# Side-chain replacements in a nanobody against a bacterial hexapeptide repeat

The site on this target, the hexapeptide repeat of a bacterial succinyl-transferase, posed a problem of mixed chemistry. Its strands displayed tyrosine and histidine rings, while the adjoining loops carried amides, charges and exposed backbone. A binder covering such a surface has to fit its shape and compensate the polar groups for the water they lose.

Target sequence: MFHEAEPGCHKADHGIKYKVSHTGRNIHIGKNVFINSGCSFQDQGGIYIGDNTLIGHRVVLATLDHDLNPYDRHLLCAPIHIGNRVWIGAGAIITRGVTIGDGAVIAAGAVVTKDVEENTIVGGVPAKFIKKIENVEPIEKK

Starting nanobody (VHH): DVQLQASGGGSVQAGGSLRLSCVASQNISSKYTPGWYRQVPGSQRERVALIYKDYISYAGSVEGRFTISRDNAKNSIYLQMNNLKPEDSAVYYCRATGDIPYWGQGTQVTVSS

Nothing was measured at the bench: structures and outcomes alike were computed predictions. Residues were numbered sequentially along each chain, without an antibody numbering scheme. Every replacement was made in the binder, and each variant was compared with its parent, the best design up to that point.

1. T33→S in CDR1 was combined with R95→V in CDR3. T33 had rested against target Y48 and H81, while R95 had grazed target H28 and Y48. For the complex, the pair was predicted to be strongly affinity-reducing, and the parent was kept. No reliable binding arrangement emerged. Losing the threonine methyl group may have loosened the fit against the two rings, but the replacements were not tested separately.

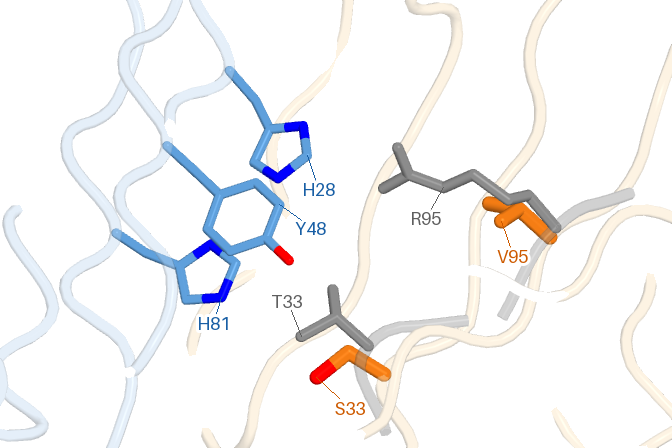
T33→S and R95→V laid onto the parent's pose near target H28, Y48 and H81, with old side chains gray, new ones orange and target residues blue. These views use one predicted model apiece and draw its polar contacts as dashes; the text goes by what most predictions agree on, which may be fewer bonds.

2. Y55→H in CDR2 was paired with P101→E in CDR3. Y55 had lain against target H81 and T99 and hydrogen-bonded to the backbone of target G83; P101 had no lasting contact. In the prediction, this seemed to hurt binding badly, and the variant was dropped. The binder could not be placed with confidence. A smaller, more polar ring at 55 was the likelier cause, since only that position had been engaged.

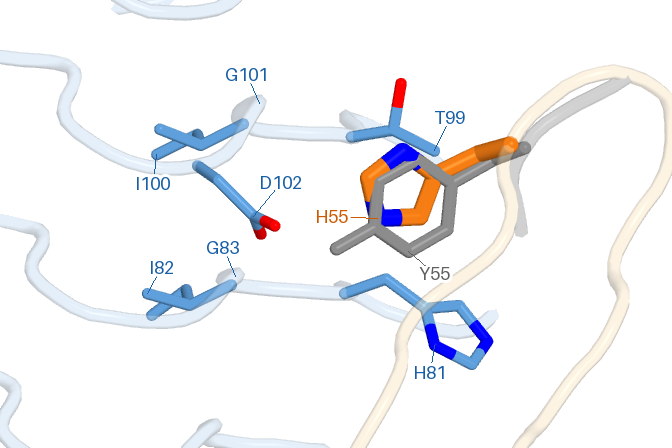
Y55→H laid onto the parent's pose, near target H81, G83 and T99.

3. Y52→H changed a CDR2 ring that had leaned on target P79 and H81. Given this replacement, the binder was expected to bind far worse, so the parent stood. No dependable complex was obtained. Histidine is aromatic too, which suggested that this patch needed the greater size or more hydrophobic face of tyrosine.

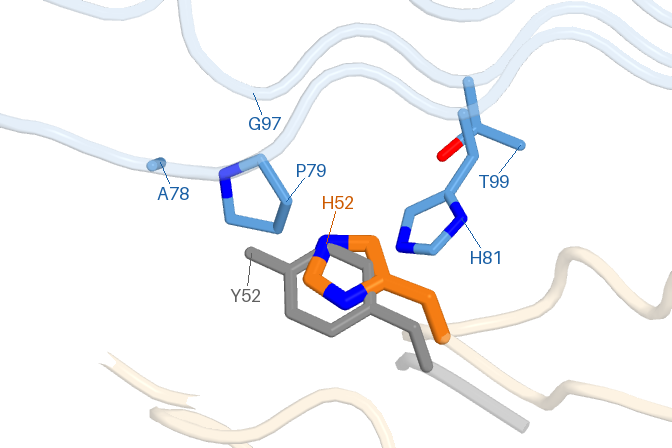
Y52→H beside target P79, H81 and T99.

4. L50→N and Y58→L were made together in CDR2. L50 had touched target Y48, and Y58 had hydrogen-bonded through its backbone to target N84. The computed verdict was severely detrimental, and neither was kept. The binder's placement became uncertain. A backbone bond need not depend on the side chain, so suspicion fell mainly on the polar amide that replaced leucine against the target ring.

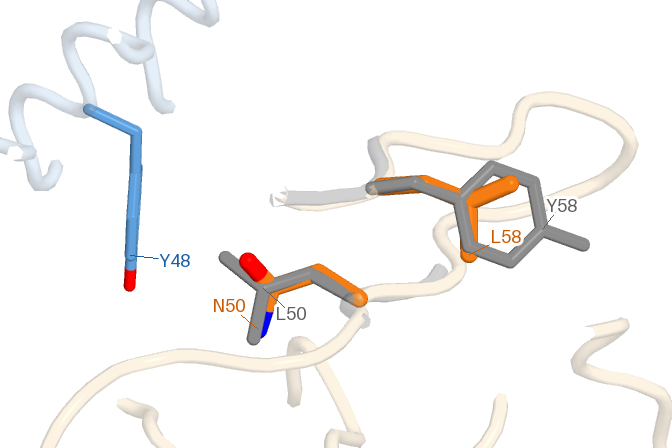
L50→N and Y58→L laid onto the parent's pose, with target Y48.

5. Y55→R, T97→F and D99→Q came as a set. Y55 had contacted target H81, G83 and T99. In CDR3, T97 had brushed target N26, H28 and Y48, and D99 had just reached target N26. The set was modelled as sharply affinity-reducing and was discarded. It yielded no trustworthy structure. Either a flexible cation in place of the ring at 55 or crowding at 97 could have been responsible.

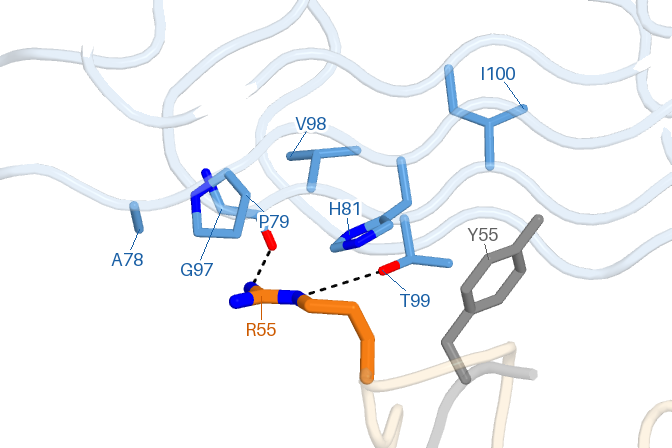
Y55→R with target P79, H81, T99 and I100.

6. Y55→F, T97→N and P101→E were introduced together. Y55 had packing contacts with target H81 and T99 and a bond to the target G83 backbone, T97 lightly met target N26, H28 and Y48, and P101 had no regular partner. The combination seemed to help predicted binding, and this variant became the parent. F55 gave up the hydrogen bond but lay against target H81, G83, T99 and I100, while N97 hydrogen-bonded to target N26, H28 and Y48. E101 made no stable contact. The gain plausibly came from the more hydrophobic ring, from an amide able to both donate and accept hydrogen bonds, or from both.

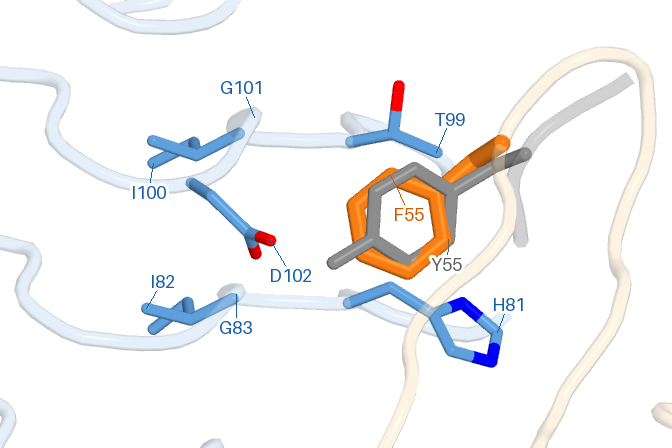
Y55→F among target H81, G83, T99 and I100.

7. L50→W was combined with R95→H. L50 had sat against target Y48, and in this parent R95 hydrogen-bonded to target H28. With these replacements, the binder was expected to bind about as well as before, and the parent was retained. The binder shifted, W50 spread over target H28, Y48 and I49, and H95 held no lasting contact. Position 50 apparently accepted a larger hydrophobic group, although opposing effects may have cancelled.

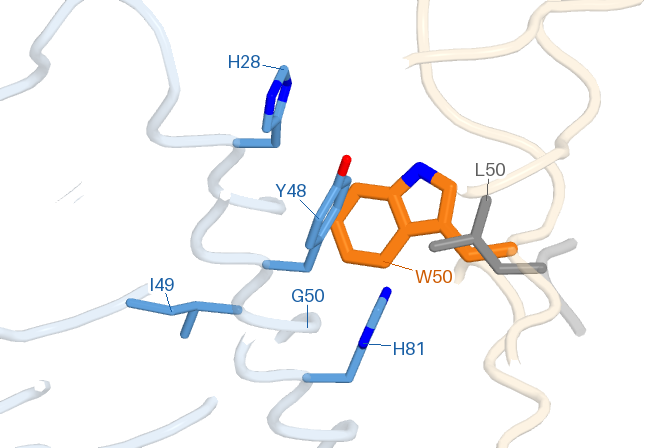
L50→W beside target H28, Y48 and I49.

8. R95→S and I100→S put two serines into CDR3. R95 had bonded to target H28, whereas binder I100 had no consistent contact. The predicted verdict was beneficial, and both were carried forward. Neither serine engaged the target steadily, and binder N97 lost its hydrogen bonds to target N26, H28 and Y48. The contacts therefore did not explain the gain.

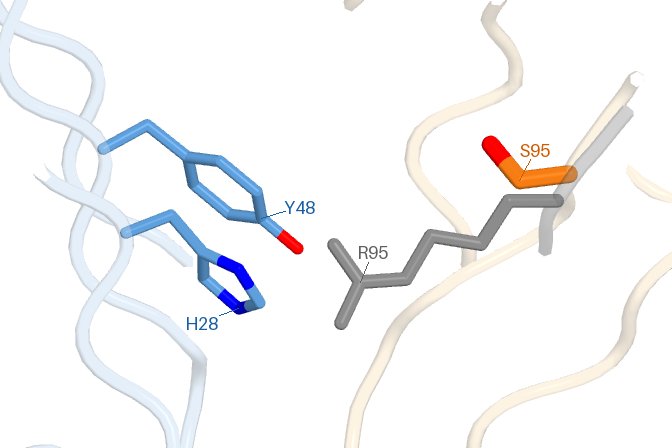
R95→S near target H28 and Y48.

9. E101→P restored the original proline where the glutamate had been skimming target H28. For the modelled complex, this was an essentially affinity-neutral change, so E101 stayed. P101 had no persistent contact. The position seemed to matter little here, which hinted that the effects in variants 2 and 6 had come from their other replacements.

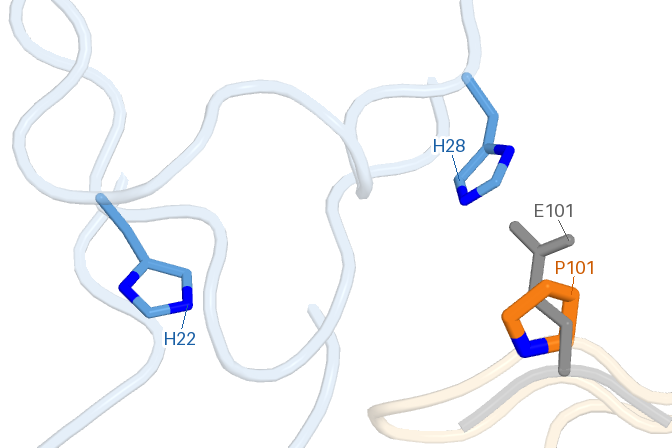
E101→P near target H22 and H28.

10. Y52→S and F55→N exchanged two CDR2 rings for small polar groups. Y52 had covered target P79, H81 and T99, and F55 had covered target H81, G83, T99, I100 and G101. This seemed to hurt computed binding greatly, and the parent was kept. No well-defined binding position remained, probably because so much packing surface around target H81 and T99 had been removed at once.

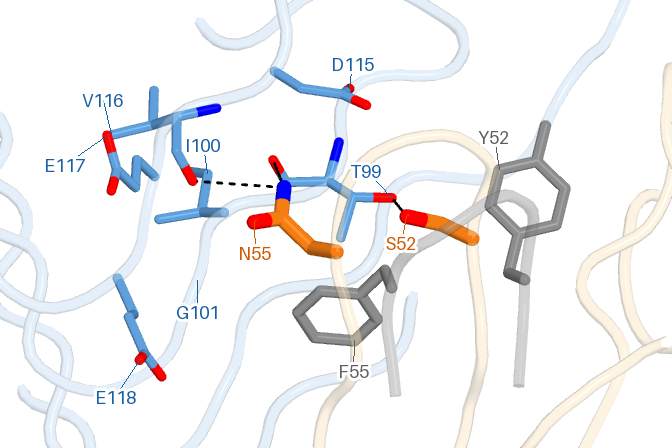
F55→N and Y52→S with target T99, I100, G101 and D115.

11. Y52→M put a flexible thioether in place of the ring that had met target P79, H81 and T99. The binder was predicted to bind much worse with it, and it was not adopted. M52 still reached target H81 and T99 but no longer packed against target P79, and binder F55 lost its packing with target H81, G83 and I100. Hydrophobic character alone appeared insufficient; the rigid tyrosine may also have helped seat the neighbouring ring.

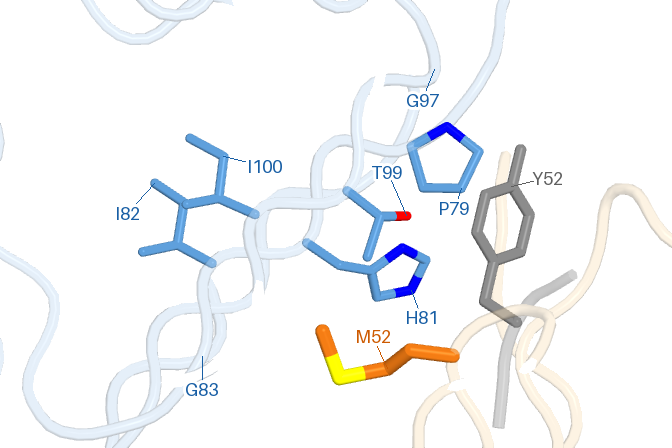
Y52→M among target P79, H81, G83 and T99.

12. P34→M altered a CDR1 residue that had no sustained contact with the target. The computed verdict was beneficial, and the variant became the parent. M34 had no such contact either, but binder N97 regained hydrogen bonds to target N26 and Y48. Meanwhile, binder F55 lost its contact with target G83, and the backbone of binder G98 lost a bond to target N26. The effect was presumably indirect: replacing proline frees the backbone and restores its NH, which may have let the nearby loops settle differently.

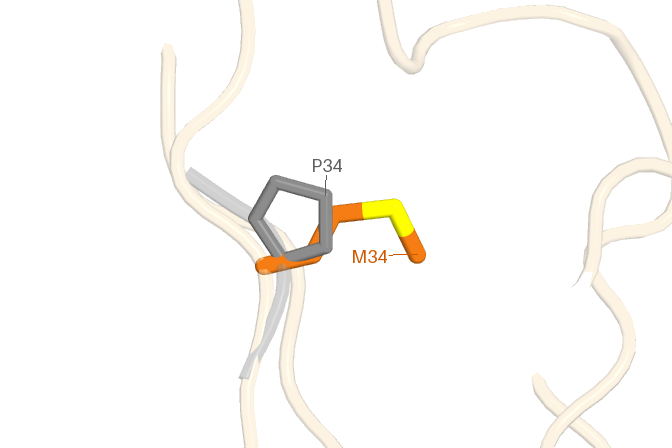
P34→M, with no target residue near enough to be drawn.

13. T33→I replaced a threonine that fitted against target Y48 and H81 and, in this parent, also hydrogen-bonded to that histidine. The change was predicted to be strongly affinity-reducing and was rejected. No credible arrangement of the complex was found. Isoleucine keeps the branching of threonine but adds bulk and lacks the hydroxyl, so crowding, the missing bond or both were plausible causes.

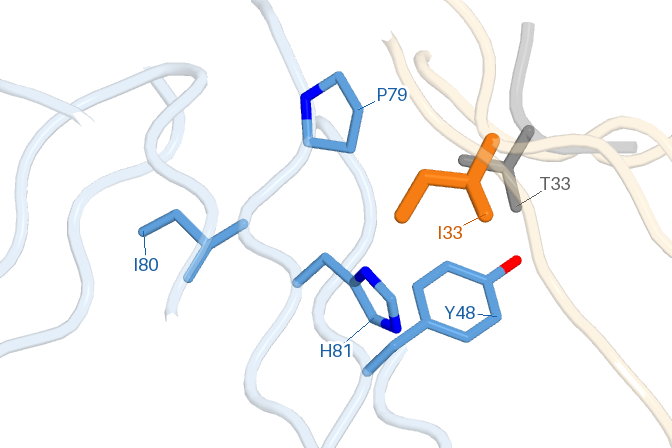
T33→I beside target Y48, P79 and H81.

14. T33→L was paired with L50→D. Both original residues had pressed against target Y48, and T33 had also touched and bonded to target H81. The pair seemed very damaging to modelled binding, and the parent stood. The binder had no clear position on the target. Leucine probably shared the drawbacks of isoleucine at 33, and burying a carboxylate at 50 against an aromatic ring would have carried a high desolvation cost.

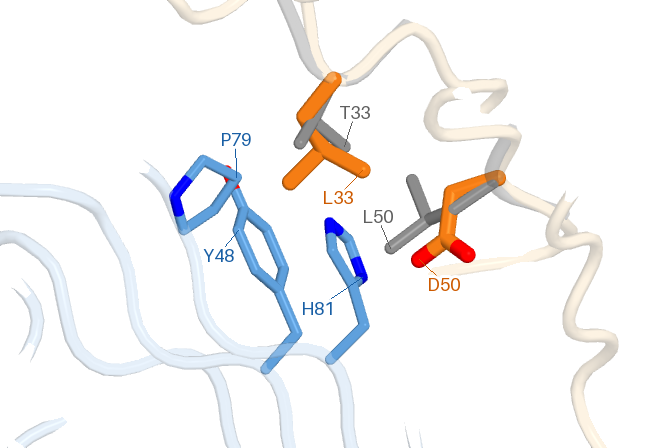
T33→L and L50→D laid onto the parent's pose, near target Y48, P79 and H81.

15. Y52→S, this time alone, removed the ring lying on target P79, H81 and T99. The resulting binder was expected to bind far worse and was set aside. S52 only grazed target H81, and the binder moved, bringing its D54 near the like-charged target D115 while its F55 regained target G83. Serine was apparently too short to fill the space, and charge repulsion may have added to the cost.

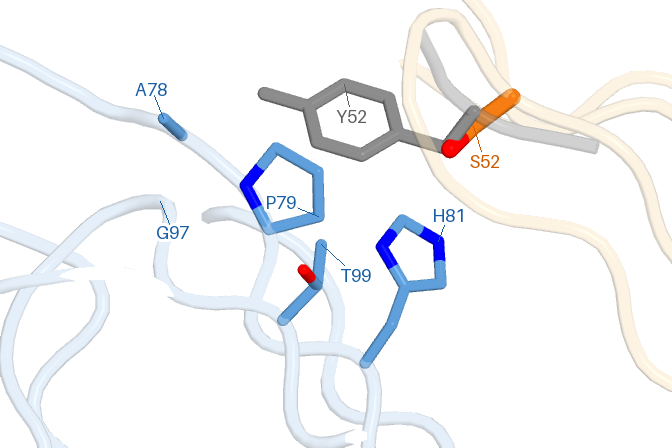
Y52→S with target P79, H81 and T99.

16. Y52→A was combined with Y58→R. Y52 had rested on target P79, H81 and T99, and the Y58 backbone had bonded to target N84. The predicted verdict was detrimental, and the parent was kept. A52 scarcely reached target H81, whereas R58 preserved the backbone bond. Lost ring packing was again the likely cause, though the contacts did not show why the penalty was milder than with serine.

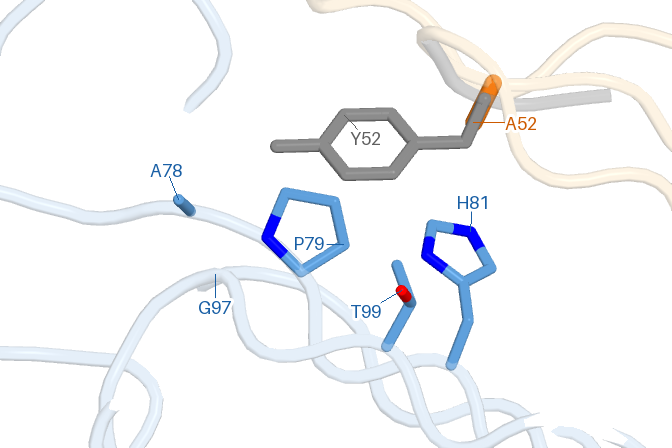
Y52→A near target P79, H81 and T99.

17. K53→R, Y58→V and N97→Y were made together. K53 in CDR2 had faint contact with target G97 and D115, Y58 had its backbone bond to target N84, and N97 had hydrogen-bonded to target N26 and Y48. The set was computed to be affinity-reducing and was not carried forward. R53 gained a salt bridge to target D115 and a hydrogen bond to the target G97 backbone, and V58 kept the backbone bond. Y97 lay against target H28 and Y48 without the amide's hydrogen bonds. That loss, or the smaller side chain at 58, may have outweighed the new contacts.

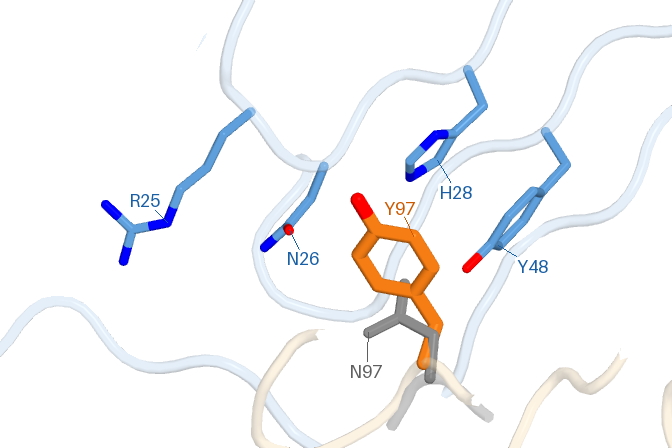
N97→Y among target R25, N26, H28 and Y48.

18. T33→R was paired with F55→P. T33 had contacted target Y48 and H81, with a hydrogen bond to the latter, and F55 had lain on target H81 and T99. In the prediction, the pair seemed to hurt binding severely, and the parent remained. No reliable complex resulted. Arginine was probably too large for position 33, and proline both removed an aromatic face and constrained the CDR2 backbone; either could have sufficed.

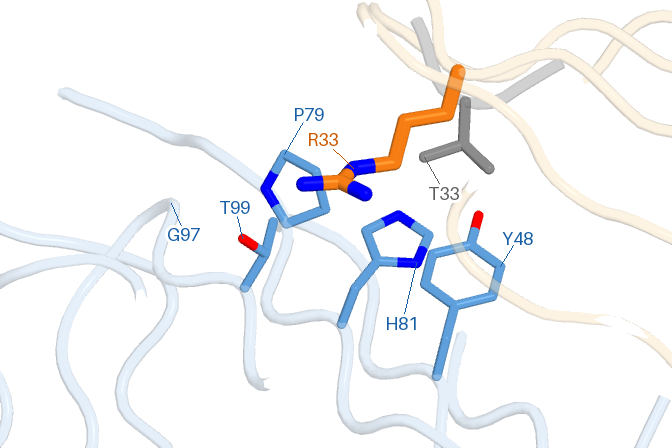
T33→R laid onto the parent's pose, near target Y48, P79 and H81.

The best design overall was variant 12, which carried P34→M, Y55→F, R95→S, T97→N, I100→S and P101→E. It was predicted to bind far better than the starting nanobody, and its interface was modelled with confidence.

Final sequence: DVQLQASGGGSVQAGGSLRLSCVASQNISSKYTMGWYRQVPGSQRERVALIYKDFISYAGSVEGRFTISRDNAKNSIYLQMNNLKPEDSAVYYCSANGDSEYWGQGTQVTVSS

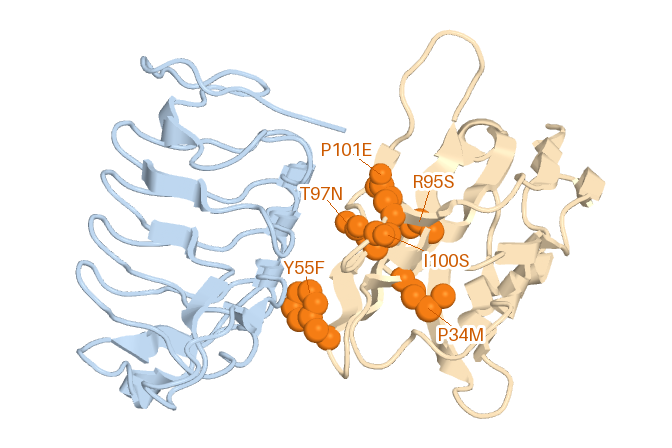
The whole final complex, with the target pale blue, the binder pale orange and the side chains that differ from the start as orange spheres.

The predictions favored a binder that fitted closely around target Y48, P79, H81 and T99. Tyrosine at binder position 52 had the clearest support, since histidine, methionine and serine each fared far worse alone. Position 33 was best served by threonine, which offered compact packing and a hydroxyl for target H81. On the less direct evidence of combined replacements, the predictions also favored phenylalanine at 55, a hydrophobic side chain such as leucine or tryptophan at 50, and asparagine at 97 to pair with target N26 and Y48. Methionine at 34 and the serine pair at 95 and 100 improved predicted binding without steady contacts of their own.

Polar contacts surrounded this core. Binder E46, R47 and E63 formed salt bridges with target K31, D51 and R85, respectively, and the backbone at binder 58 and 60 bonded to target N84 and D51. Of these positions only 58 was varied, so the value of the others remained untested, as did the closeness of binder E63 to the like-charged target D102. The predictions argued against giving up the tyrosine at 52 or enlarging 33 and, more tentatively, against polar or charged groups at 50 and the loss of the six-membered aromatic ring at 55.